Scientist: A tryptophan on a helix, with arginines all around it, marks this site on a NIPSNAP protein from Micromonosporaceae. The binder is a nanobody, numbered sequentially along its chain.

The target is: MIAEFRTYRCAAADLDRLAARLHAAAVPVLTDLGAEVLGPWNRIRPEGGELRYVVHWRDAAHQEQGWLEFARDRRWIEARRSPIAITIDRDVWSV

The starting design is: QVQLVESGGGLVQAGGSLRLSCVVSGSDLSGKIAGWYRQAPGKQRELVAAIYGYNDTYYVDSVKGRFTISKDNAKKTVYLQMNSLKPEDTADYFCNLYDVYGQFEDVWGQGTQVTVSS

The predicted pose of the binder on its target:
């Protein structure tokens, strides 16, 4: 099993919209692809908004194919209709 | 460094046509979803069309049947053919590249203005 930690950083004014997008679109899509999602959790820092979540994948093949299918899912495409400027940090662990 | 440069915008009468081009430098189109977004004055930027691979396309309902997204991988260019243009299509149009594996931030162009007069 693989644990993928994802941290998003954005302008503080965008954090609520980012969190809503992940709850309403990203989590359901990832769940339908057989992943388990923990979070997302968020906070405001002096440098801006921060959001974290964890994705559990069965293995590396599931992770790779899962992100490909996620990117093409119409729910996620529609959620990105109104873009948010973010930076992304990923950290991947075997479990 | 990846850069996107849009061109082909301008002023056109309602019912007319325009073809937008987006030239990509610093990357190829492999592993990317290419998209066109638009932003009208006072509104948020919104997705218009997207393409992945040869035939996997998406269009917002308001442009279906009128707009066609395509790409030329050898020229690293993404196109938006806009036919039967309406005044409500007036906006700045932006090219976007999205990494299908979620590993990198989106890349954006500077935009090209489309104005459709009634």
């Amino acid at each position: 099993m693989i644990a993928e930690f994802r941290t998003y950083r954005c302008a503080a004014a965008d954090l609520d919209r980012l969190a809503a997008r992940l709850h309403a679109a990203a989590v359901p899509v990832l769940t339908d692809l057989g992943a388990e999602v923990l979070g997302p959790w968020n906070r405001i820092r002096p440098e801006g908004g921060e959001l974290r979540y964890v994705v559990h994948w069965r293995d590396a093949a599931h992770q790779e194919q899962g992100w490909l299918e996620f990117a093409r899912d119409r729910r996620w495409i529609e959620a990105r209709r109104s873009p948010i400027a973010i930076t992304i940090d990923r950290d991947v662990w075997s479990v | 460094q990846v850069q996107l440069v849009e061109s082909g915008g301008g002023l056109v009468q309602a019912g007319g046509s325009l073809r937008l081009s987006c030239v990509v430098s610093g990357s190829d189109l492999s592993g990317k979803i290419a998209g066109w977004y638009r932003q009208a004055p006072g509104k948020q930027r919104e997705l218009v069309a997207a393409i992945y691979g040869y035939n996997d396309t998406y269009y917002v309902d308001s442009v279906k049947g009128r707009f066609t997204i395509s790409k030329d991988n050898a020229k690293k260019t993404v196109y938006l053919q806009m036919n039967s243009l309406k005044p409500e299509d007036t906006a700045d149009y932006f090219c976007n590249l999205y990494d299908v594996y979620g590993q990198f931030e989106d890349v954006w162009g500077q935009g090209t203005q489309v104005t459709v007069s009634s």

Colleague: That tryptophan is the target's Trp76. The nanobody's CDR2 and CDR3 lie against the surrounding helical surface, and its framework meets the loop from Arg81 to Pro83. All structures and binding effects here are computed predictions, not measurements.

Scientist: What does D106P, in CDR3, do to binding?

Colleague: Predicted binding becomes much weaker. The binder's Asp106 forms a salt bridge with the target's Arg80, and with proline no reliable complex emerges. Proline removes the charge and constrains the backbone, and either could matter.

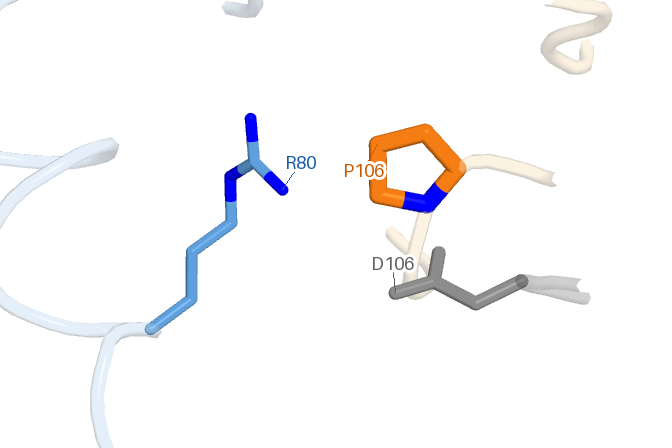
D106P beside the target's Arg80, with the old side chain gray, the new one orange and target residues blue. Throughout, dashed lines are the polar contacts of just the one model drawn; some don't hold up in repeat predictions, and the text doesn't count them.

Scientist: Is Q103L, also in CDR3, likely to gain or lose affinity?

Colleague: It is predicted to lose affinity. Gln103 rests against the target's Arg90, while the leucine variant has no convincing placement. A polar amide may suit that charged neighbour better than a hydrocarbon does.

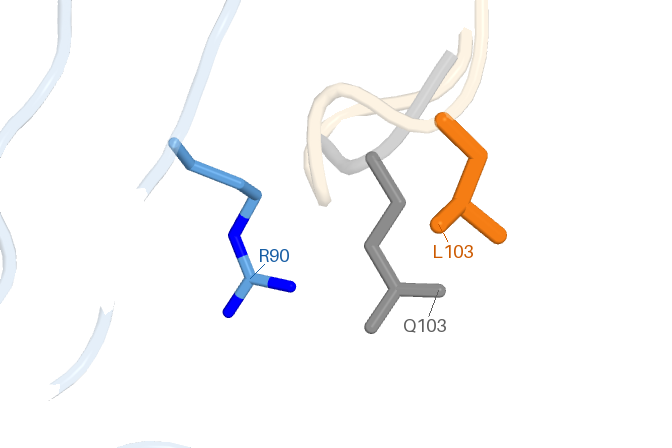
Q103L beside the target's Arg90.

Scientist: Does Y52A, in CDR2, help or hurt?

Colleague: It helps greatly in the prediction and becomes the running best. Tyr52 lies against the target's Leu68 and Arg72, whereas alanine touches only Arg72, and the binder's Asp106 loses its salt bridge. Those losses don't explain a gain, though the ring may have crowded the helix.

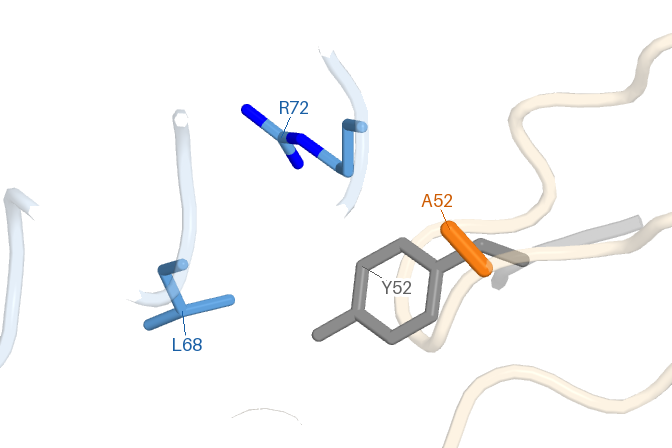
Y52A with the target's Leu68 and Arg72.

Scientist: Does V100A/Y101A bind more poorly than the running best, or more strongly?

Colleague: More strongly, by prediction, so both swaps stay. In CDR3, Val100 touches the target's Ala71, while Tyr101 touches Glu64 and hydrogen-bonds through its backbone to Arg6. Afterwards Ala100 takes over the Arg6 bond and nestles against Trp67 and Phe70. Ala101 also meets Trp67, and its backbone bonds to Arg90. The binder's Glu105 gains a salt bridge to Arg6 too. Together, the smaller side chains seem to let the loop settle closer.

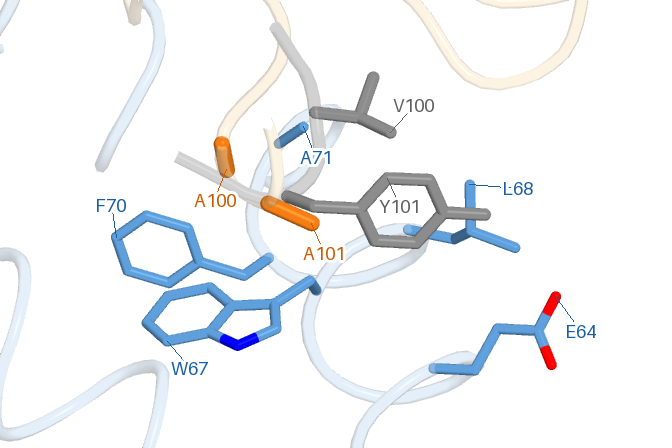
V100A/Y101A with the target's Glu64, Trp67, Leu68, Phe70 and Ala71.

Scientist: Is G102R, next along the loop, favourable or unfavourable?

Colleague: Unfavourable in the model, so glycine stays. Gly102 grazes the target's Arg90, and arginine only brushes Arg6 and Arg90, bringing positive charge near both. The binder's Ala100 loses its Arg6 bond and Phe70 contact, suggesting a disturbed loop.

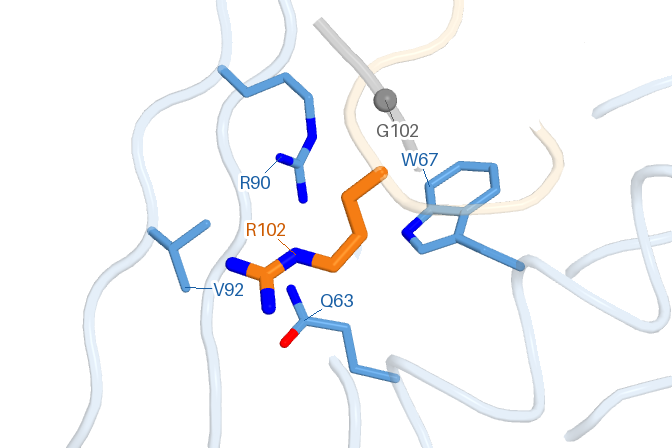
G102R near the target's Trp67 and Arg90.

Scientist: What follows from Y98D, in CDR3?

Colleague: Much weaker predicted binding. Tyr98 packs against the target's Ala71, Trp76 and Arg80, and hydrogen-bonds to Trp76. Aspartate keeps that bond and adds a salt bridge to Arg80, but gives up the Ala71 and Trp76 packing. The binder's Glu105 also loses its bonds to Arg6 and Tyr8. A charge pair apparently cannot replace the ring.

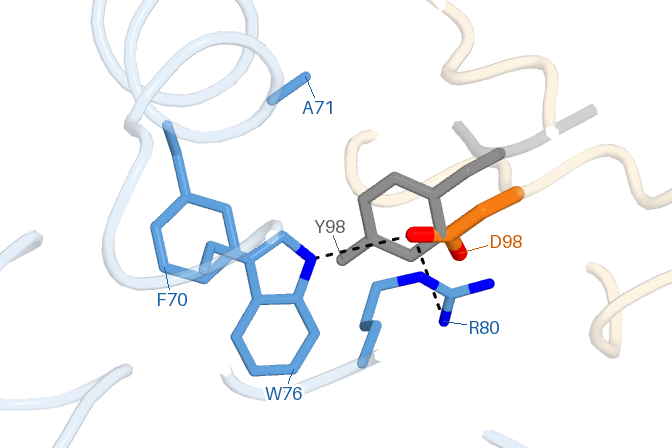
Y98D among the target's Phe70, Ala71, Trp76 and Arg80.

Scientist: Would I33L/G53S/Y54R gain or lose affinity?

Colleague: It is expected to gain, and becomes the running best. In CDR1, Ile33 touches the target's Ala71 and Arg72, while leucine moves to hydrophobic Ile77. In CDR2, Gly53 and Tyr54 have no steady contacts. Ser53 now skims Arg72, and Arg54 forms a salt bridge with Glu69 while lying against the like-charged Arg72. No single swap can take the credit.

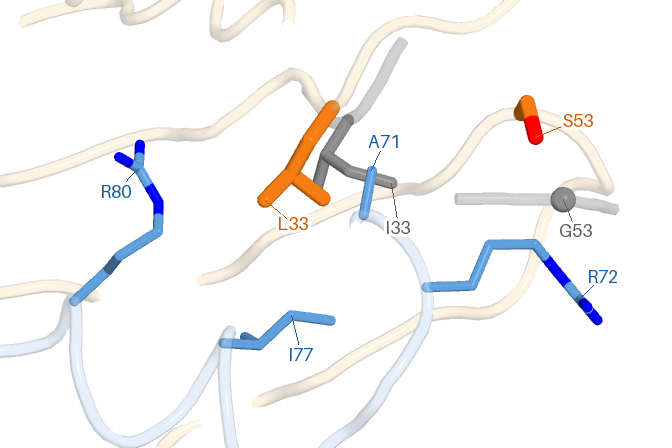
The I33L and G53S swaps with the target's Ala71, Arg72, Ile77 and Arg80.

Scientist: Does R54S/Y98R help or hurt?

Colleague: It hurts badly in the prediction, leaving no dependable binding arrangement. Serine gives up the salt bridge to the target's Glu69, and arginine puts positive charge beside Arg80 in place of the tyrosine ring. I suspect the second, given Y98D, but the effects aren't separated.

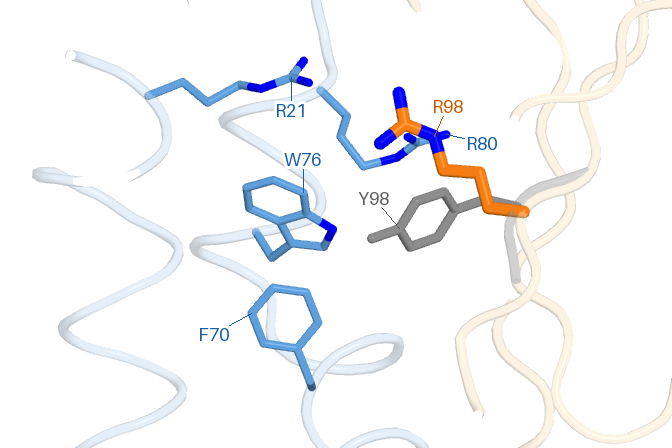
Y98R, laid onto the earlier pose, with the target's Phe70, Trp76 and Arg80.

Scientist: How does G31H/S53H/D56L compare with the running best?

Colleague: It is predicted to bind far more poorly, with no trustworthy pose. Gly31 in CDR1 only grazes the target's Leu68, and Ser53 only grazes Arg72, so histidines add bulk close to the helix. Leucine removes the salt bridge between CDR2's Asp56 and Arg72. Crowding, lost charge or both could be responsible.

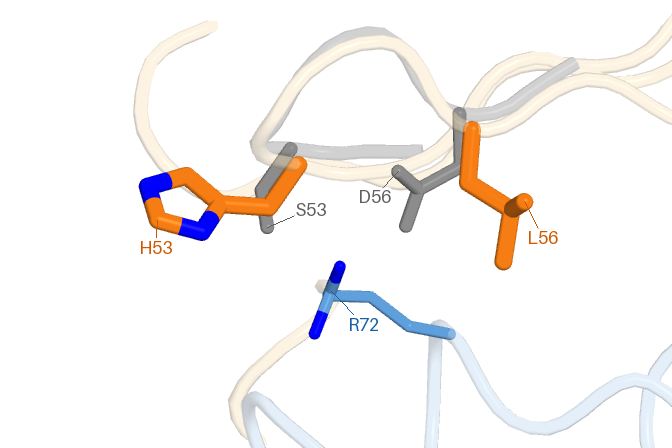
The S53H and D56L swaps, laid onto the earlier pose, beside the target's Arg72.

Scientist: Is Y98D favourable or unfavourable on the present running best?

Colleague: Strongly unfavourable again, as modelled. Aspartate pairs with the target's Arg80, but here loses both the packing and the hydrogen bond that tyrosine has with Trp76. The binder's Ala100 also comes off Trp67, so the ring may help seat the neighbouring loop.

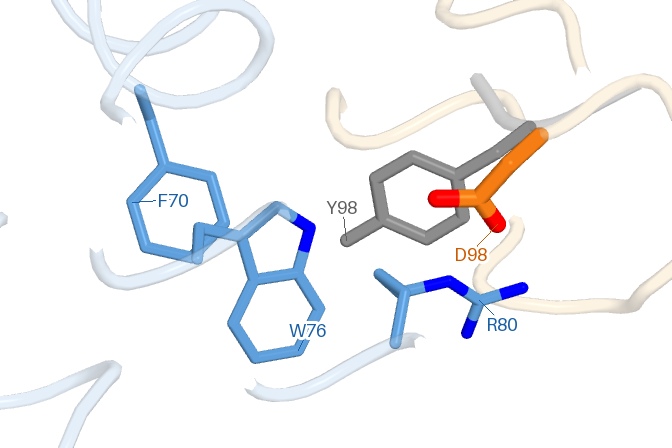
Y98D with the target's Phe70, Trp76 and Arg80.

Scientist: What is the consequence of Q103Y/E105V, in CDR3?

Colleague: Predicted binding becomes much weaker, and the complex is uncertain. In the running best, Gln103 lies on the target's Arg90 and hydrogen-bonds to its backbone, while Glu105 lightly touches Ile86 and Ile88. The swaps remove an amide and a negative charge facing an arginine-bearing sheet, plausibly a poorer match.

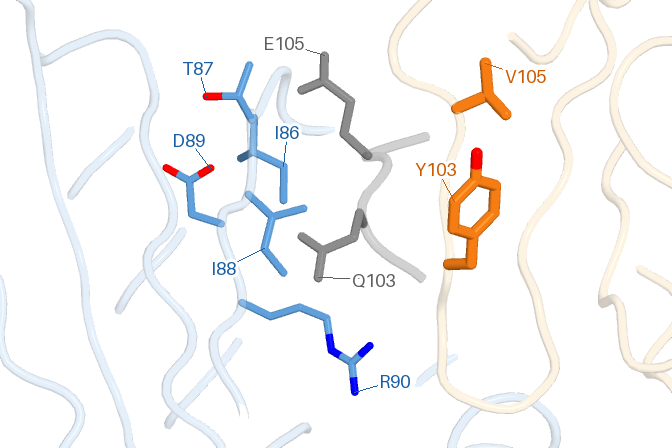
Q103Y/E105V, laid onto the earlier pose, along the target's Ile86 to Arg90.

Scientist: Is Y58D/A101T likely to gain or lose affinity?

Colleague: The prediction is a large loss. Tyr58 in CDR2 rests on the target's Ile77 and hydrogen-bonds to Glu78, whereas aspartate pairs with Arg74. Thr101 still touches Trp67 and Arg90 but lacks alanine's backbone bond to Arg90. The whole binder shifts, and its framework loses backbone bonds at Arg80 and Arg81, which may outweigh the new salt bridge.

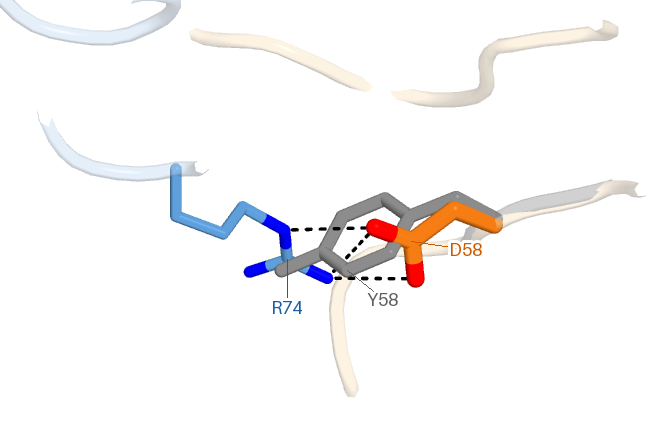
Y58D beside the target's Arg74, with the old binder laid onto the new pose.

Scientist: Does Y98E/E105D/D106N help or hurt?

Colleague: It hurts greatly in the model. Glu98 bonds to the target's Trp76 and pairs with Arg80, but lacks the ring's packing on Trp76. Asp105 goes from glutamate's light contacts to touching Thr87 and bonding to the backbone of Ile88. Asn106 merely brushes Arg80, where aspartate had a salt bridge. This resembles Y98D, although any of these swaps could contribute.

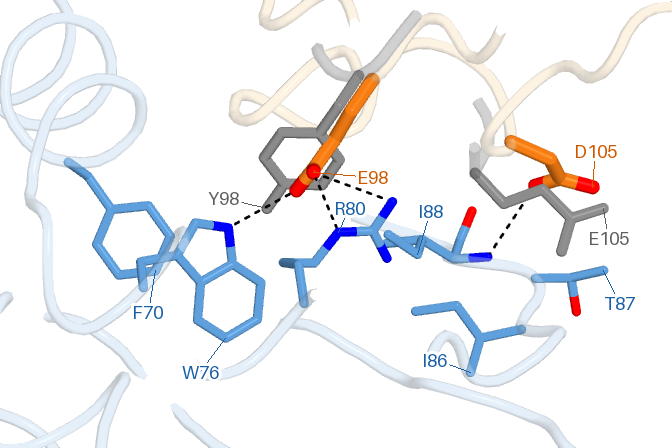
The Y98E and E105D swaps with the target's Trp76, Arg80, Thr87 and Ile88.

Scientist: Does A52D/Y58L/E105M bind more poorly or more strongly than the running best?

Colleague: Far more poorly, by prediction. Asp52 turns alanine's contact with the target's Arg72 into a salt bridge. Leu58 leaves Ile77 and Glu78 for Arg72 and Arg74, and Met105 makes no lasting contact. The binder shifts, pulling its Tyr37 off Pro83 and the Arg80 backbone. Both variants lacking Tyr58 move, which hints that it holds the orientation.

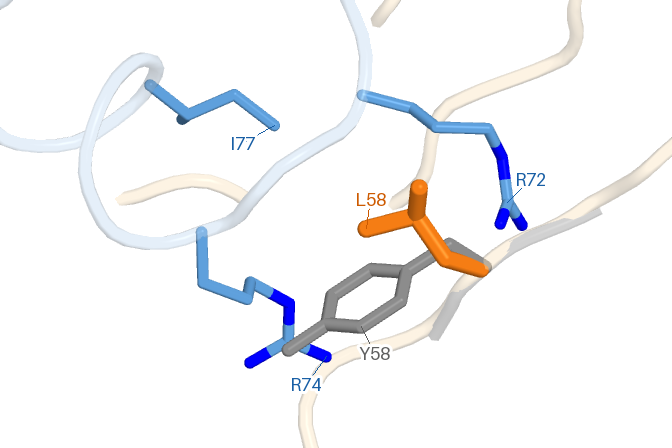
Y58L with the target's Arg72, Arg74 and Ile77, the old binder laid onto the new pose.

Scientist: Is D106Y favourable or unfavourable?

Colleague: Very unfavourable in the prediction, with no credible complex. Asp106 pairs with the target's Arg80 in the running best, and tyrosine is bulky and uncharged. As with proline, a small acid seems to fit better, though Y52A improves while losing this bridge, so the bridge may not be the whole reason.

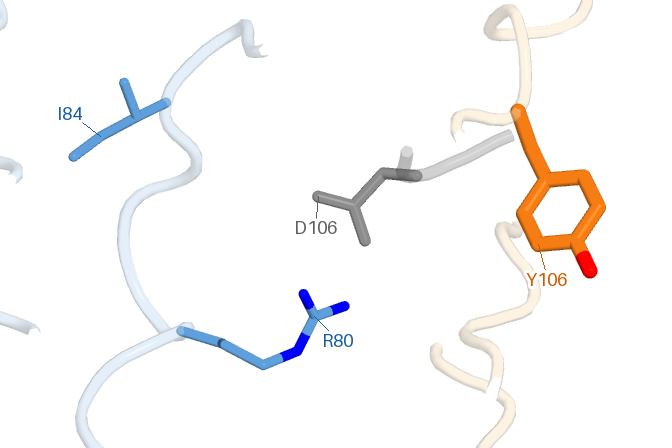
D106Y, laid onto the earlier pose, near the target's Arg80 and Ile84.

Scientist: What does R54I/F104D do to binding?

Colleague: Predicted binding becomes stronger, and this is the new running best. Ile54 loses arginine's salt bridge to the target's Glu69, but also its uneasy closeness to Arg72. In CDR3, Phe104 only skims Ile88. Neither new residue has a steady contact, so contacts don't explain the gain. Less positive charge facing an arginine-rich site is one possibility.

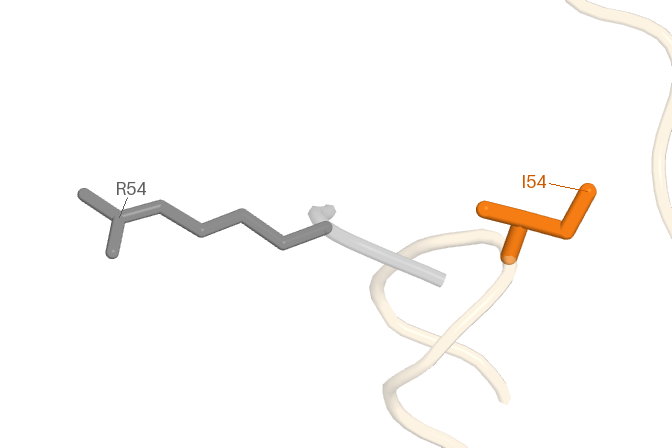
R54I, with the old binder laid onto the new pose and no target residue close enough to draw.

Scientist: Should L33V/A100M gain or lose affinity?

Colleague: It is expected to lose, so neither swap stays. Val33 trades the target's Ile77 for Ala71 and Arg72. Met100 keeps alanine's contacts and also reaches Ala71 and Trp76. However, the binder's Tyr98 loses its Trp76 hydrogen bond, Ala101 leaves Trp67, and Glu105 loses its Arg6 salt bridge. The longer side chain may displace its neighbours.

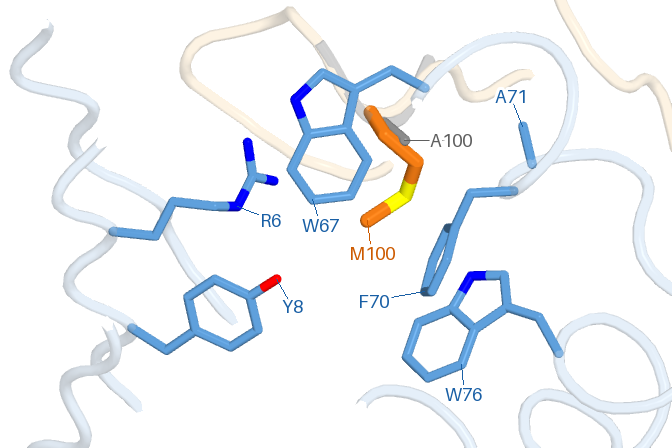
A100M among the target's Arg6, Trp67, Phe70, Ala71 and Trp76.

Scientist: Does N96L/A100D, in CDR3, help or hurt?

Colleague: It hurts severely in the prediction, and no pose is convincing. Asn96 lightly touches the target's Arg80, and leucine removes its polarity. Aspartate puts charge where Ala100 lies against Trp67 and Phe70, probably a costly place to bury it.

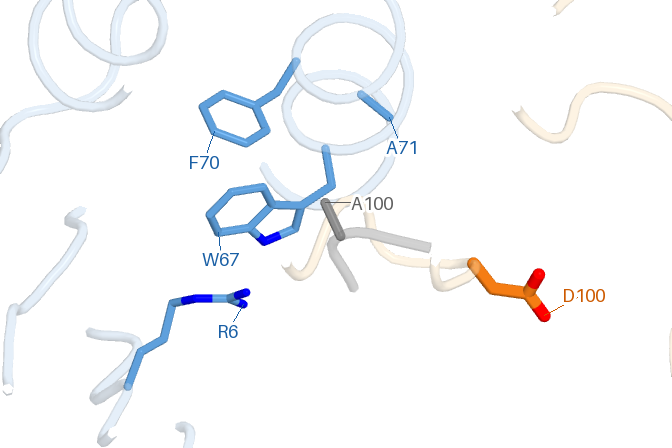
A100D, laid onto the earlier pose, with the target's Arg6, Trp67, Phe70 and Ala71.

Scientist: And how does N96W/A100Y compare with the running best?

Colleague: It is predicted to bind far more poorly, again without a reliable pose. Large rings replace the asparagine beside the target's Arg80 and the alanine against Trp67 and Phe70. Crowding is plausible at either position.

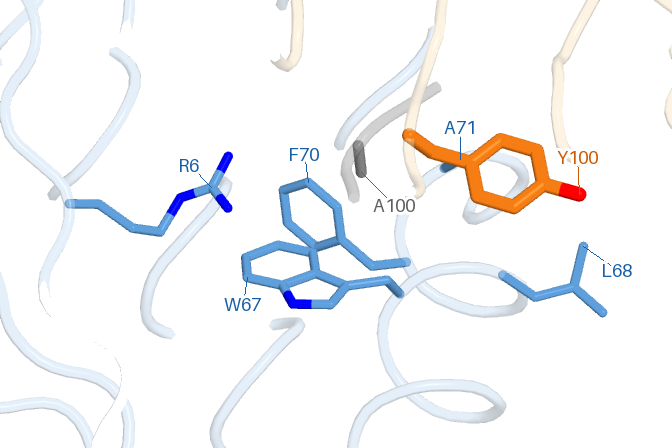
A100Y with the target's Arg6, Trp67, Leu68, Phe70 and Ala71.

Scientist: Which design is best overall?

Colleague: The one from the R54I/F104D step, carrying I33L/Y52A/G53S/R54I/V100A/Y101A/F104D. It has a confident modelled interface and is predicted to bind far better than the start.

Its sequence is: QVQLVESGGGLVQAGGSLRLSCVVSGSDLSGKLAGWYRQAPGKQRELVAAIASINDTYYVDSVKGRFTISKDNAKKTVYLQMNSLKPEDTADYFCNLYDAAGQDEDVWGQGTQVTVSS

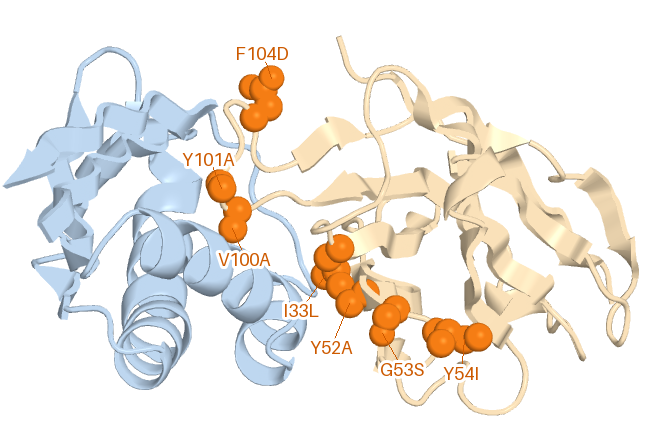
The final complex, with the target pale blue, the binder pale orange and the side chains that differ from the start as orange spheres.

Scientist: So what does this target want from a binder?

Colleague: The predictions favor the binder's Tyr98 against the target's Trp76 and Arg80, and Tyr58 and Leu33 beside Ile77. They favor small residues at binder positions 52 and 100 to 102, with the CDR3 backbone close enough to bond to Arg6 and Arg90, and polar glutamine at 103. The binder's Asp56, Glu105 and Asp106 meet the target's Arg72, Arg6 and Arg80 respectively, while framework residues Tyr37, Gln44, Arg45, Leu47 and Trp108 hold the stretch from Arg80 to Pro83.

They disfavor trading the tyrosine at 98 for a charge, replacing Asp106 with proline or tyrosine, and putting arginine at 102. Less certainly, since those swaps come in groups, they disfavor losing Tyr58 or adding bulk or charge at 100. Acids appear useful here when they leave the aromatic packing and the close fit of CDR3 intact.